Designing a minibinder against a glutamine amidotransferase-related protein

The starting design was a 71-residue minibinder with a short strand and two helices, set against a bacterial glutamine amidotransferase-related protein.

Target: MDGLLTDGRPFLAVCLSHQVVGHRLGLRLPRREVPNQGVQKEIDLFGHRECVGFYNSFSLRSAADQVLAAGIGPVEICRDVSGEVHGLRGPFFATIQFHAESVLTRDGVRILGRLLTDILAHHTSYAMAQELPIT

Starting binder: DDDDLEILLDDPDEEDNERAARRYERIFERILREFERALRRAGSKSRRRLLRILRMLRRFIRRFKRRRRRQ

Computed backbone of the complex, before any changes:
């Protein structure tokens, strides 16, 4: 995990790995009051209404929509009005709490495809910004 | 190496995780086909980026399938 973040390698992190990434970025990771045990919810995922399946007993929380992570850059925090985080989107990575492969998730192919497009488009821009001019 | 895409999922070694891994494999294959379709419609500006994405995704899918077969 630390290697992927420090090396700027493109990645997608799902569920437990999403929680690890968010916690390393400084977000709190409390146990949910009511655990999700196969719960379908409609969420706003980075500006898109999606219907997805949750199976988590812990959830990342944030009062902010962004964190500036040292050595990484700006990371968008996708959260609901209560502060529960559903996903993160950084310069070369994204994370989601839900399971796109679940029968409870509608349009999982489109959701993951969009996230991978974001990751790889941002990675290309990030890699170019890190290159030094050759004289 | 620096360009390798990683997708960090739950551990697929357990029976329930194995079923999830099979679903992910099907999802990744469908995503691959969507990028291939996008490539066929791409102008010259977008084509280079899409080819890079396809290379990274195909490489990832190959690794993902290899890990599953070790069971």
């Amino acid at each position: 995990m630390d290697g992927l973040l420090t090396d700027g390698r493109p990645f997608l992190a799902v569920c437990l790995s999403h929680q690890v990434v968010g916690h390393r970025l400084g977000l709190r990771l409390p146990r949910r009051e009511v655990p999700n045990q196969g719960v379908q919810k409609e969420i706003d995922l980075f500006g898109h209404r999606e219907c997805v399946g949750f199976y988590n007993s812990f959830s990342l929380r944030s009062a902010a929509d962004q964190v500036l992570a040292a050595g990484i850059g700006p990371v968008e925090i996708c959260r609901d009005v209560s502060g529960e985080v559903h996903g993160l989107r950084g310069p070369f990575f994204a994370t989601i709490q839900f399971h796109a492969e679940s029968v409870l998730t509608r349009d999982g192919v489109r959701i993951l495809g969009r996230l991978l497009t974001d990751i790889l488009a941002h990675h290309t821009s990030y890699a170019m910004a890190q290159e030094l001019p050759i004289t | 190496d620096d360009d390798d895409l990683e997708i960090l999922l739950d551990d697929p070694d357990e029976e329930d995780n194995e079923r999830a891994a099979r679903r992910y494999e099907r999802i990744f294959e469908r995503i691959l086909r969507e990028f291939e379709r996008a490539l066929r419609r791409a102008g010259s500006k977008s084509r280079r980026r899409l080819l890079r994405i396809l290379r990274m995704l195909r490489r990832f899918i190959r690794r993902f399938k290899r890990r599953r077969r070790r069971q």

The binder's strand, E6 to L8, paired backbone to backbone with the target's P10, L12 and V14. Its first helix lay across the target's E101, V109, L112 and L116, and its second reached the target's L120 and H123. All structures and changes in binding described here come from computation, not experiment. Each round made substitutions in the running best and was compared with it.

Round 1. I31V/I53L improved the modelled interface and became the running best. In the first helix, the smaller V31 kept the target's L112 and traded G113 and L116 for V109. In the second, L53 added the target's L116 and T117 to L120. Leucine may reach this largely hydrophobic patch better, but neither substitution was tested alone.

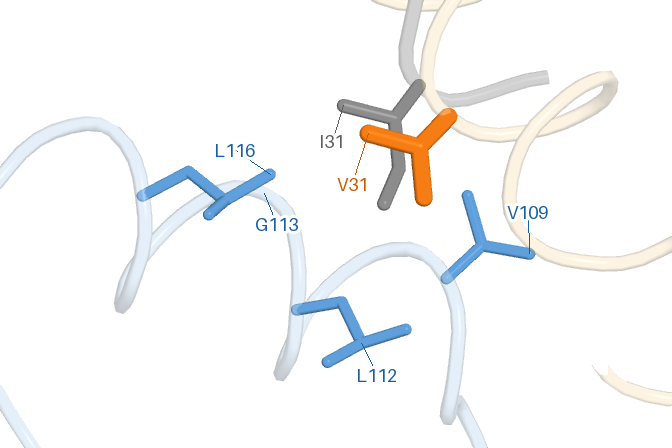
I31V, with the old side chain in gray, the new one in orange and the target's V109, L112, G113 and L116 in blue. In every panel, a dashed line is a polar contact in that particular model; the description keeps to bonds found in a majority of the models.

Round 2. With L9V/P12I/V31T the modelled interface improved again, and all three were carried forward. V9 still touched the target's V14, I12 made no lasting contact, and the more polar T31 kept the target's L112 but lost V109. The binder's L57 gained the target's L116, while E6 lost a salt bridge to the target's R9. These mixed changes do not explain the gain.

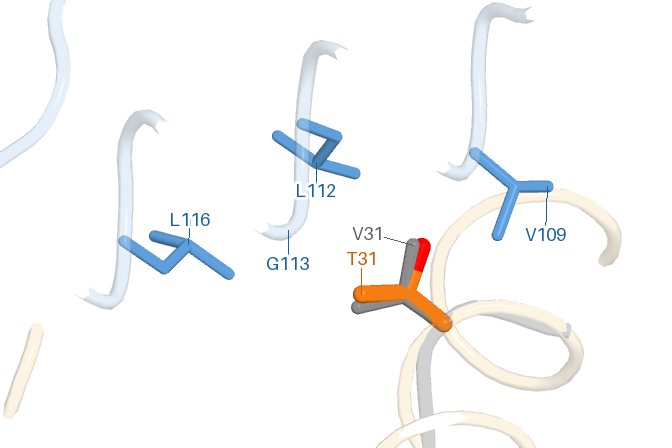
V31T beside the target's V109, L112, G113 and L116.

Round 3. The modelled interface deteriorated with E6P. This strand position kept its backbone pairing with the target's L12 and picked up F11, but lost its hydrogen bond to P10. Proline has no amide hydrogen to donate, which probably accounts for the shorter pairing.

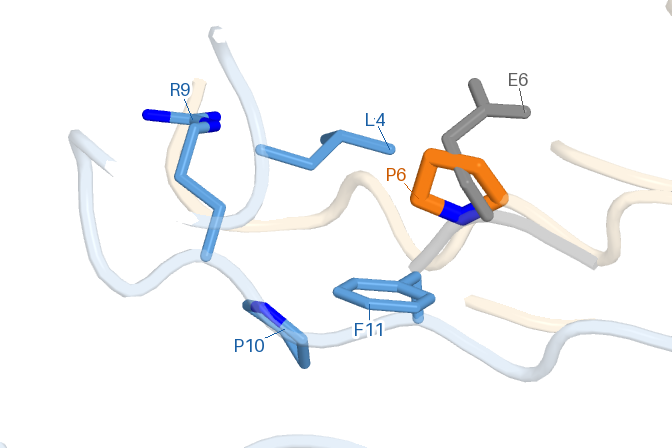
E6P among the target's L4, R9, P10 and F11.

Round 4. E6P/I7V/F28Y made the modelled interface deteriorate sharply, leaving no reliable placement for the binder. Previously E6 had paired with the target's backbone, I7 had rested on its L12, and F28 on its L112. Proline had already proved costly, but this round could not apportion the rest.

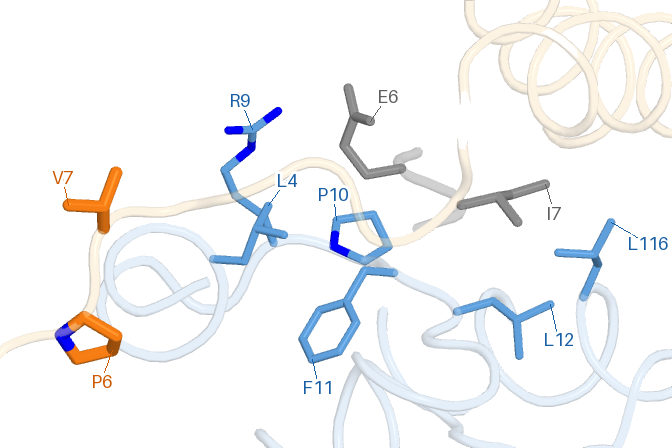
E6P and I7V laid onto the earlier pose, near the target's L4, P10, L12 and L116.

Round 5. Under L5I/R49H/M56Y the modelled interface deteriorated severely, and the binding position became uncertain. L5, just before the strand, had touched the target's L116. In the second helix, M56 had met the target's P10 and R49 had only grazed L120. Altered shapes around P10 and L116 may have spoiled the fit.

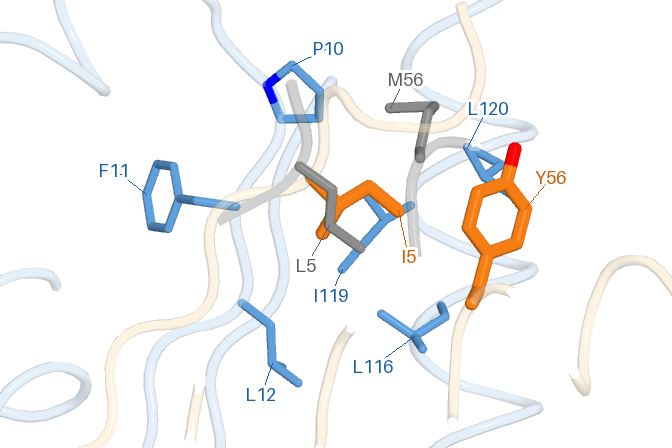
L5I and M56Y near the target's P10, F11, L116 and L120.

Round 6. R52K left the modelled interface essentially unchanged and was not kept. Lysine lay against the target's L120 as arginine had, but without the hydrogen bonds to H123 and T124. Those bonds apparently contributed little.

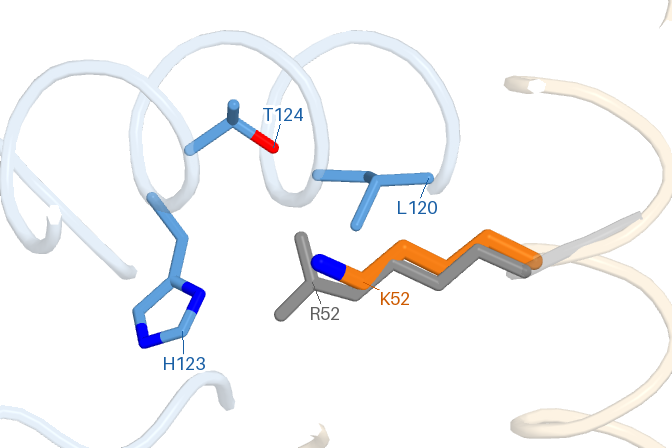
R52K beside the target's L120, H123 and T124.

Round 7. A steep deterioration of the modelled interface followed L5A/F35R, with no dependable pose. L5 and F35 had both covered the target's L116, and F35 also lay over G113. Alanine removes bulk and arginine brings charge to this nonpolar surface, so either could be responsible.

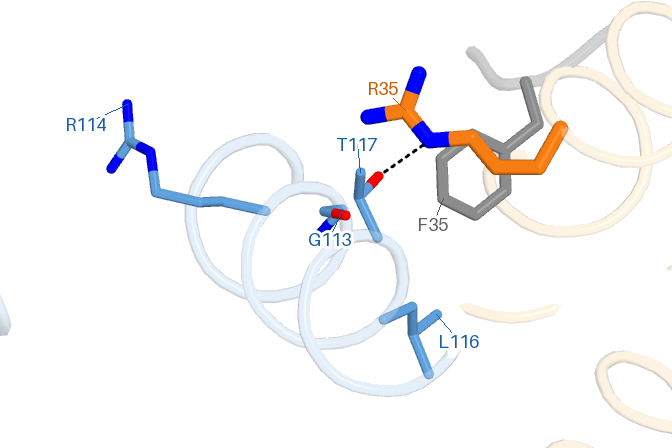
F35R near the target's G113, R114, L116 and T117.

Round 8. On its own, F28Y caused the modelled interface to deteriorate badly, and the binder could not be placed with confidence. F28 had sat against the target's L112. Tyrosine adds only a hydroxyl, which suggests a site with no room or partner for a polar group. This substitution could have been enough to account for round 4.

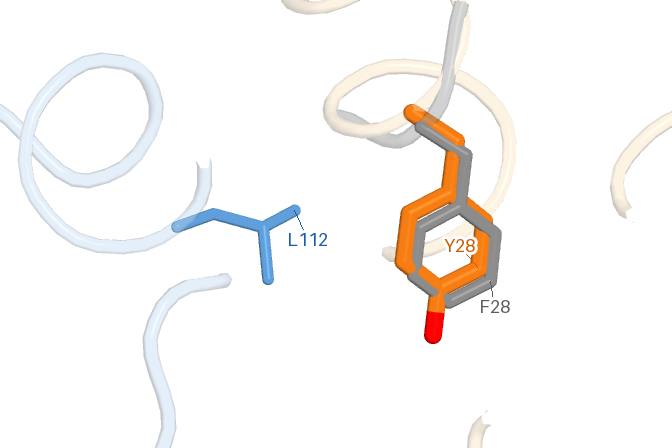
F28Y next to the target's L112.

Round 9. With L5I alone, the modelled interface deteriorated greatly. Isoleucine met the target's P10 and I119 instead of L116, and the binder's L57 lost L116 too. The two side chains are the same size but branch at different carbons, so shape seems to matter here as well as hydrophobicity.

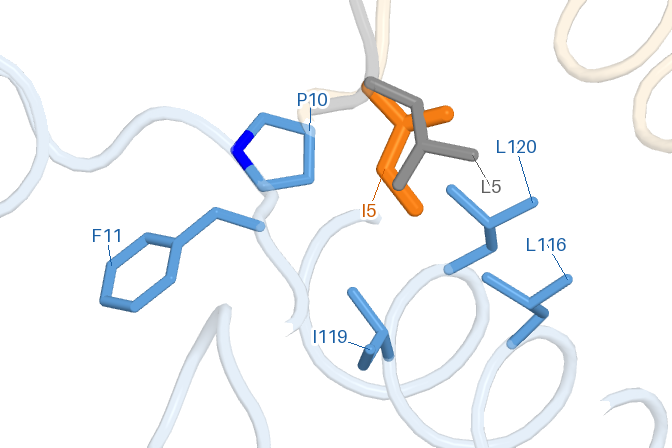
L5I among the target's P10, F11, L116, I119 and L120.

Round 10. I27R/F35Y brought a large deterioration in the modelled interface and no trustworthy pose. I27 had nestled among the target's A100, E101, G108, V109 and L112, an awkward place for a long, charged side chain. The hydroxyl added to F35, over the target's G113 and L116, may also have contributed.

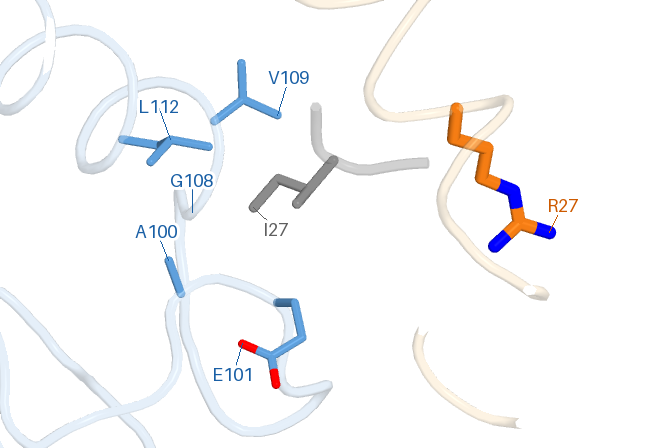
I27R laid onto the earlier pose, among the target's A100, E101, G108, V109 and L112.

Round 11. The modelled interface held steady with R52Q, and the running best stayed as it was. Like lysine, glutamine kept the contact with the target's L120 and gave up the bonds to H123 and T124. Positive charge therefore appeared dispensable here.

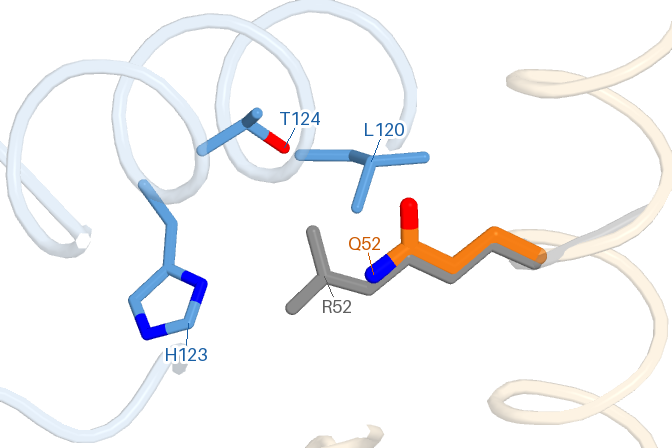
R52Q beside the target's L120, H123 and T124.

Round 12. After L8F/D10N, the modelled interface deteriorated. F8 preserved the strand pairing and the contacts with the target's M1 and L4, but exchanged A13 for F11. In the following loop, N10 hydrogen-bonded to the target's H99 instead of S17 and touched C15. Either the bulkier ring or the lost charge might have been the cost.

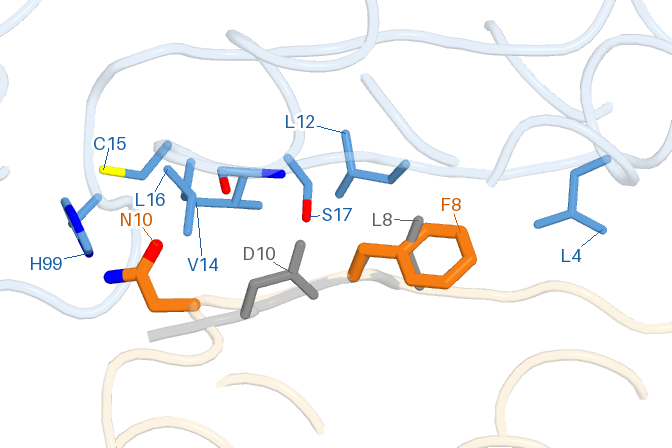
L8F and D10N with the target's L4, L12, V14, C15, S17 and H99.

Round 13. The modelled interface deteriorated heavily with R23K/R52S/L53E. K23 still met the target's E101, but S52 made no lasting contact. E53 kept the target's L120 and hydrogen-bonded to T124 while losing L116, which the binder's L5 also lost. Charge on the hydrophobic patch is a plausible cause, though it was not isolated.

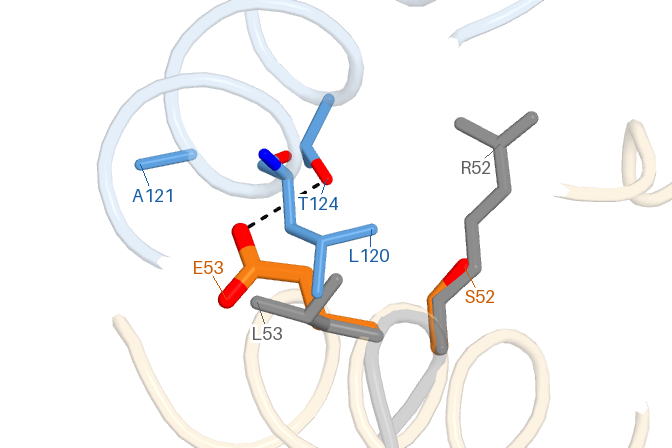
L53E and R52S near the target's L120, A121 and T124, with the old binder laid onto the new pose.

Round 14. L5A/I27L led to a severe deterioration of the modelled interface, with the pose left in doubt. Alanine probably could not reach the target's L116 as L5 had, and leucine may fit poorly in I27's niche between the target's A100 and L112. L5A was also present in round 7, so I27L cannot be judged from this pair.

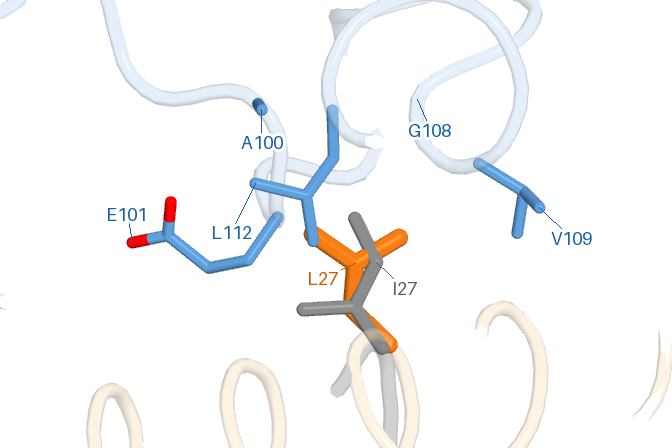
I27L among the target's A100, E101, G108, V109 and L112.

Round 15. Tried alone, I7V made the modelled interface deteriorate. Valine still touched the target's L12, and the binder's D10 even gained a bond to the backbone of the target's L16. The contacts do not explain the result, though one carbon fewer may mean looser packing.

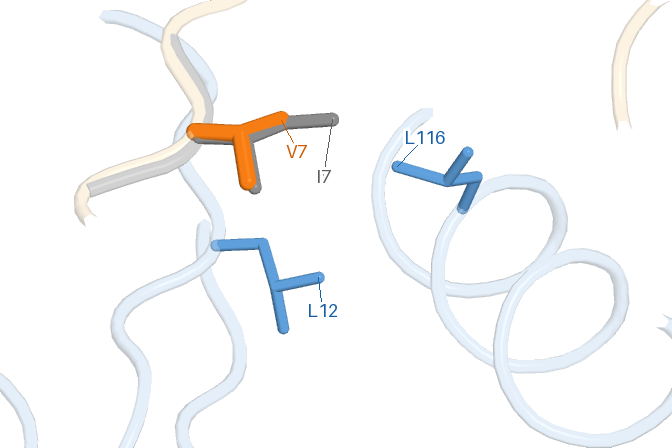
I7V beside the target's L12 and L116.

Round 16. E6P/L8F/T31V produced a major deterioration in the modelled interface. The pose shifted: P6 moved to the target's P10, I119 and L120, and both P6 and F8 lost their backbone pairing. I7 paired with the target's P10 instead, suggesting a strand out of register. V31 met the target's V109 and G113 in place of L112.

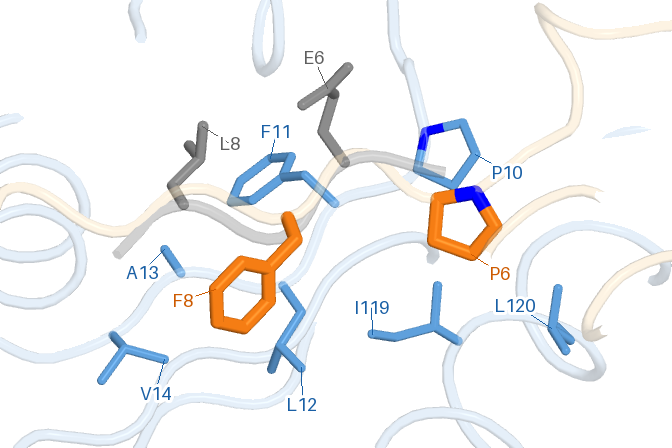
L8F and E6P with the target's P10, L12, V14, I119 and L120.

Round 17. Given L5Y, the modelled interface deteriorated drastically and no convincing pose emerged. The large ring, with its polar tip, presumably could not take leucine's place against the target's L116. Together with L5I, this points to a site that is particular about shape.

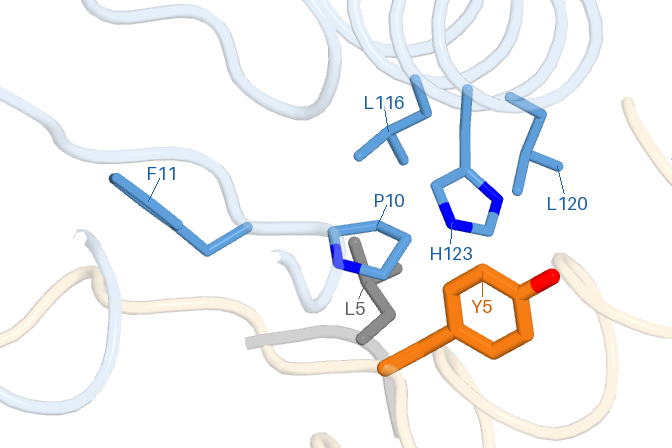
L5Y near the target's P10, F11, L116, L120 and H123.

Round 18. The modelled interface deteriorated steeply under I7V/L8E/R52V, again without a reliable pose. I7V had already been costly, and E8 put a charge where leucine had met the target's nonpolar M1, L4 and A13. V52 may also have been too short to reach the target's L120.

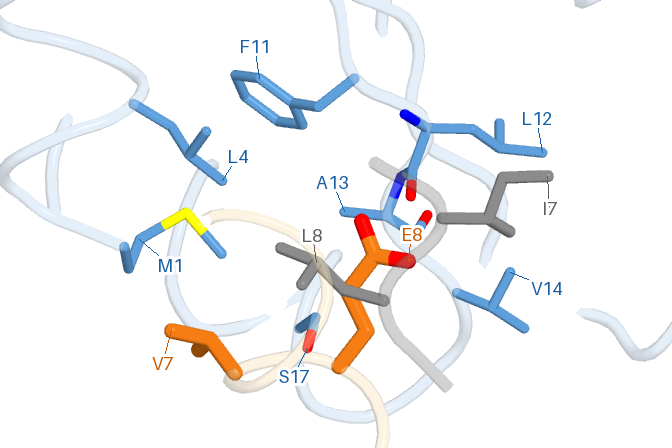
L8E and I7V laid onto the earlier pose, near the target's M1, L4, L12, A13 and V14.

Round 19. E14G improved the modelled interface and was kept. Neither glutamate nor glycine at this loop position made lasting contact with the target. Nearby, however, the binder's L8, D10 and I12 gained contacts with the target's S17, C15 and Y55, respectively. Glycine's flexibility may have let the loop settle closer.

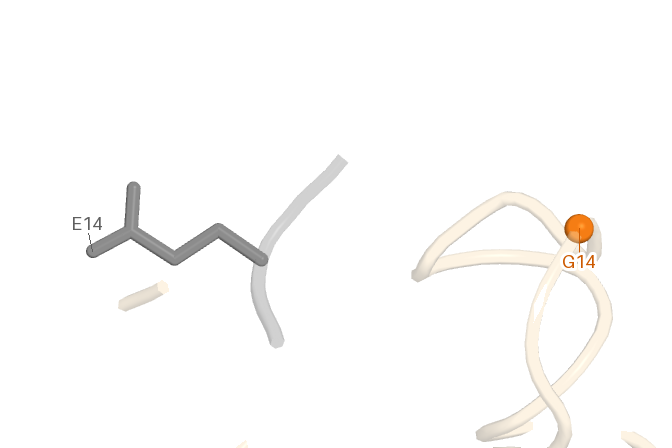
E14G, with the old binder laid onto the new pose and no target residue close enough to be drawn.

The best design overall came from round 19 and differed from the start by L9V/P12I/E14G/I31T/I53L. Its modelled interface was much improved over the starting one and was predicted with confidence.

Final binder: DDDDLEILVDDIDGEDNERAARRYERIFERTLREFERALRRAGSKSRRRLLRLLRMLRRFIRRFKRRRRRQ

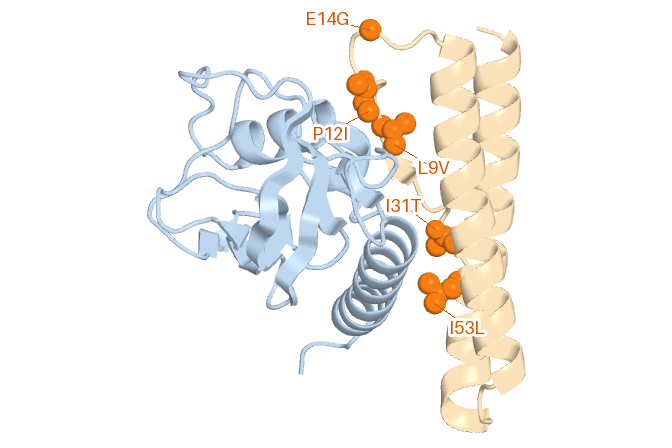
The final complex, with the target pale blue, the binder pale orange and the side chains that differ from the start as orange spheres.

For this target, the predictions favor a binder that combines strand pairing with closely fitted hydrophobic side chains. Binder positions 6 to 8 should pair with the target's backbone from P10 to V14, with isoleucine at 7 and probably leucine at 8. Leucine at 5, against the target's L116, and phenylalanine at 28, against its L112, have the clearest support, since even close relatives fared much worse.

Combined substitutions suggest, less firmly, keeping I27, F35 and L53 nonpolar along the target's helix from V109 to L120, with a small side chain such as threonine at 31. Position 52 accepts arginine, lysine or glutamine, and glycine at 14 appears to help the neighbouring loop meet the target. The predictions argue against proline at 6, reshaping L5, shortening I7, adding a hydroxyl to F28 and, more tentatively, placing charges at 8, 27, 35 or 53.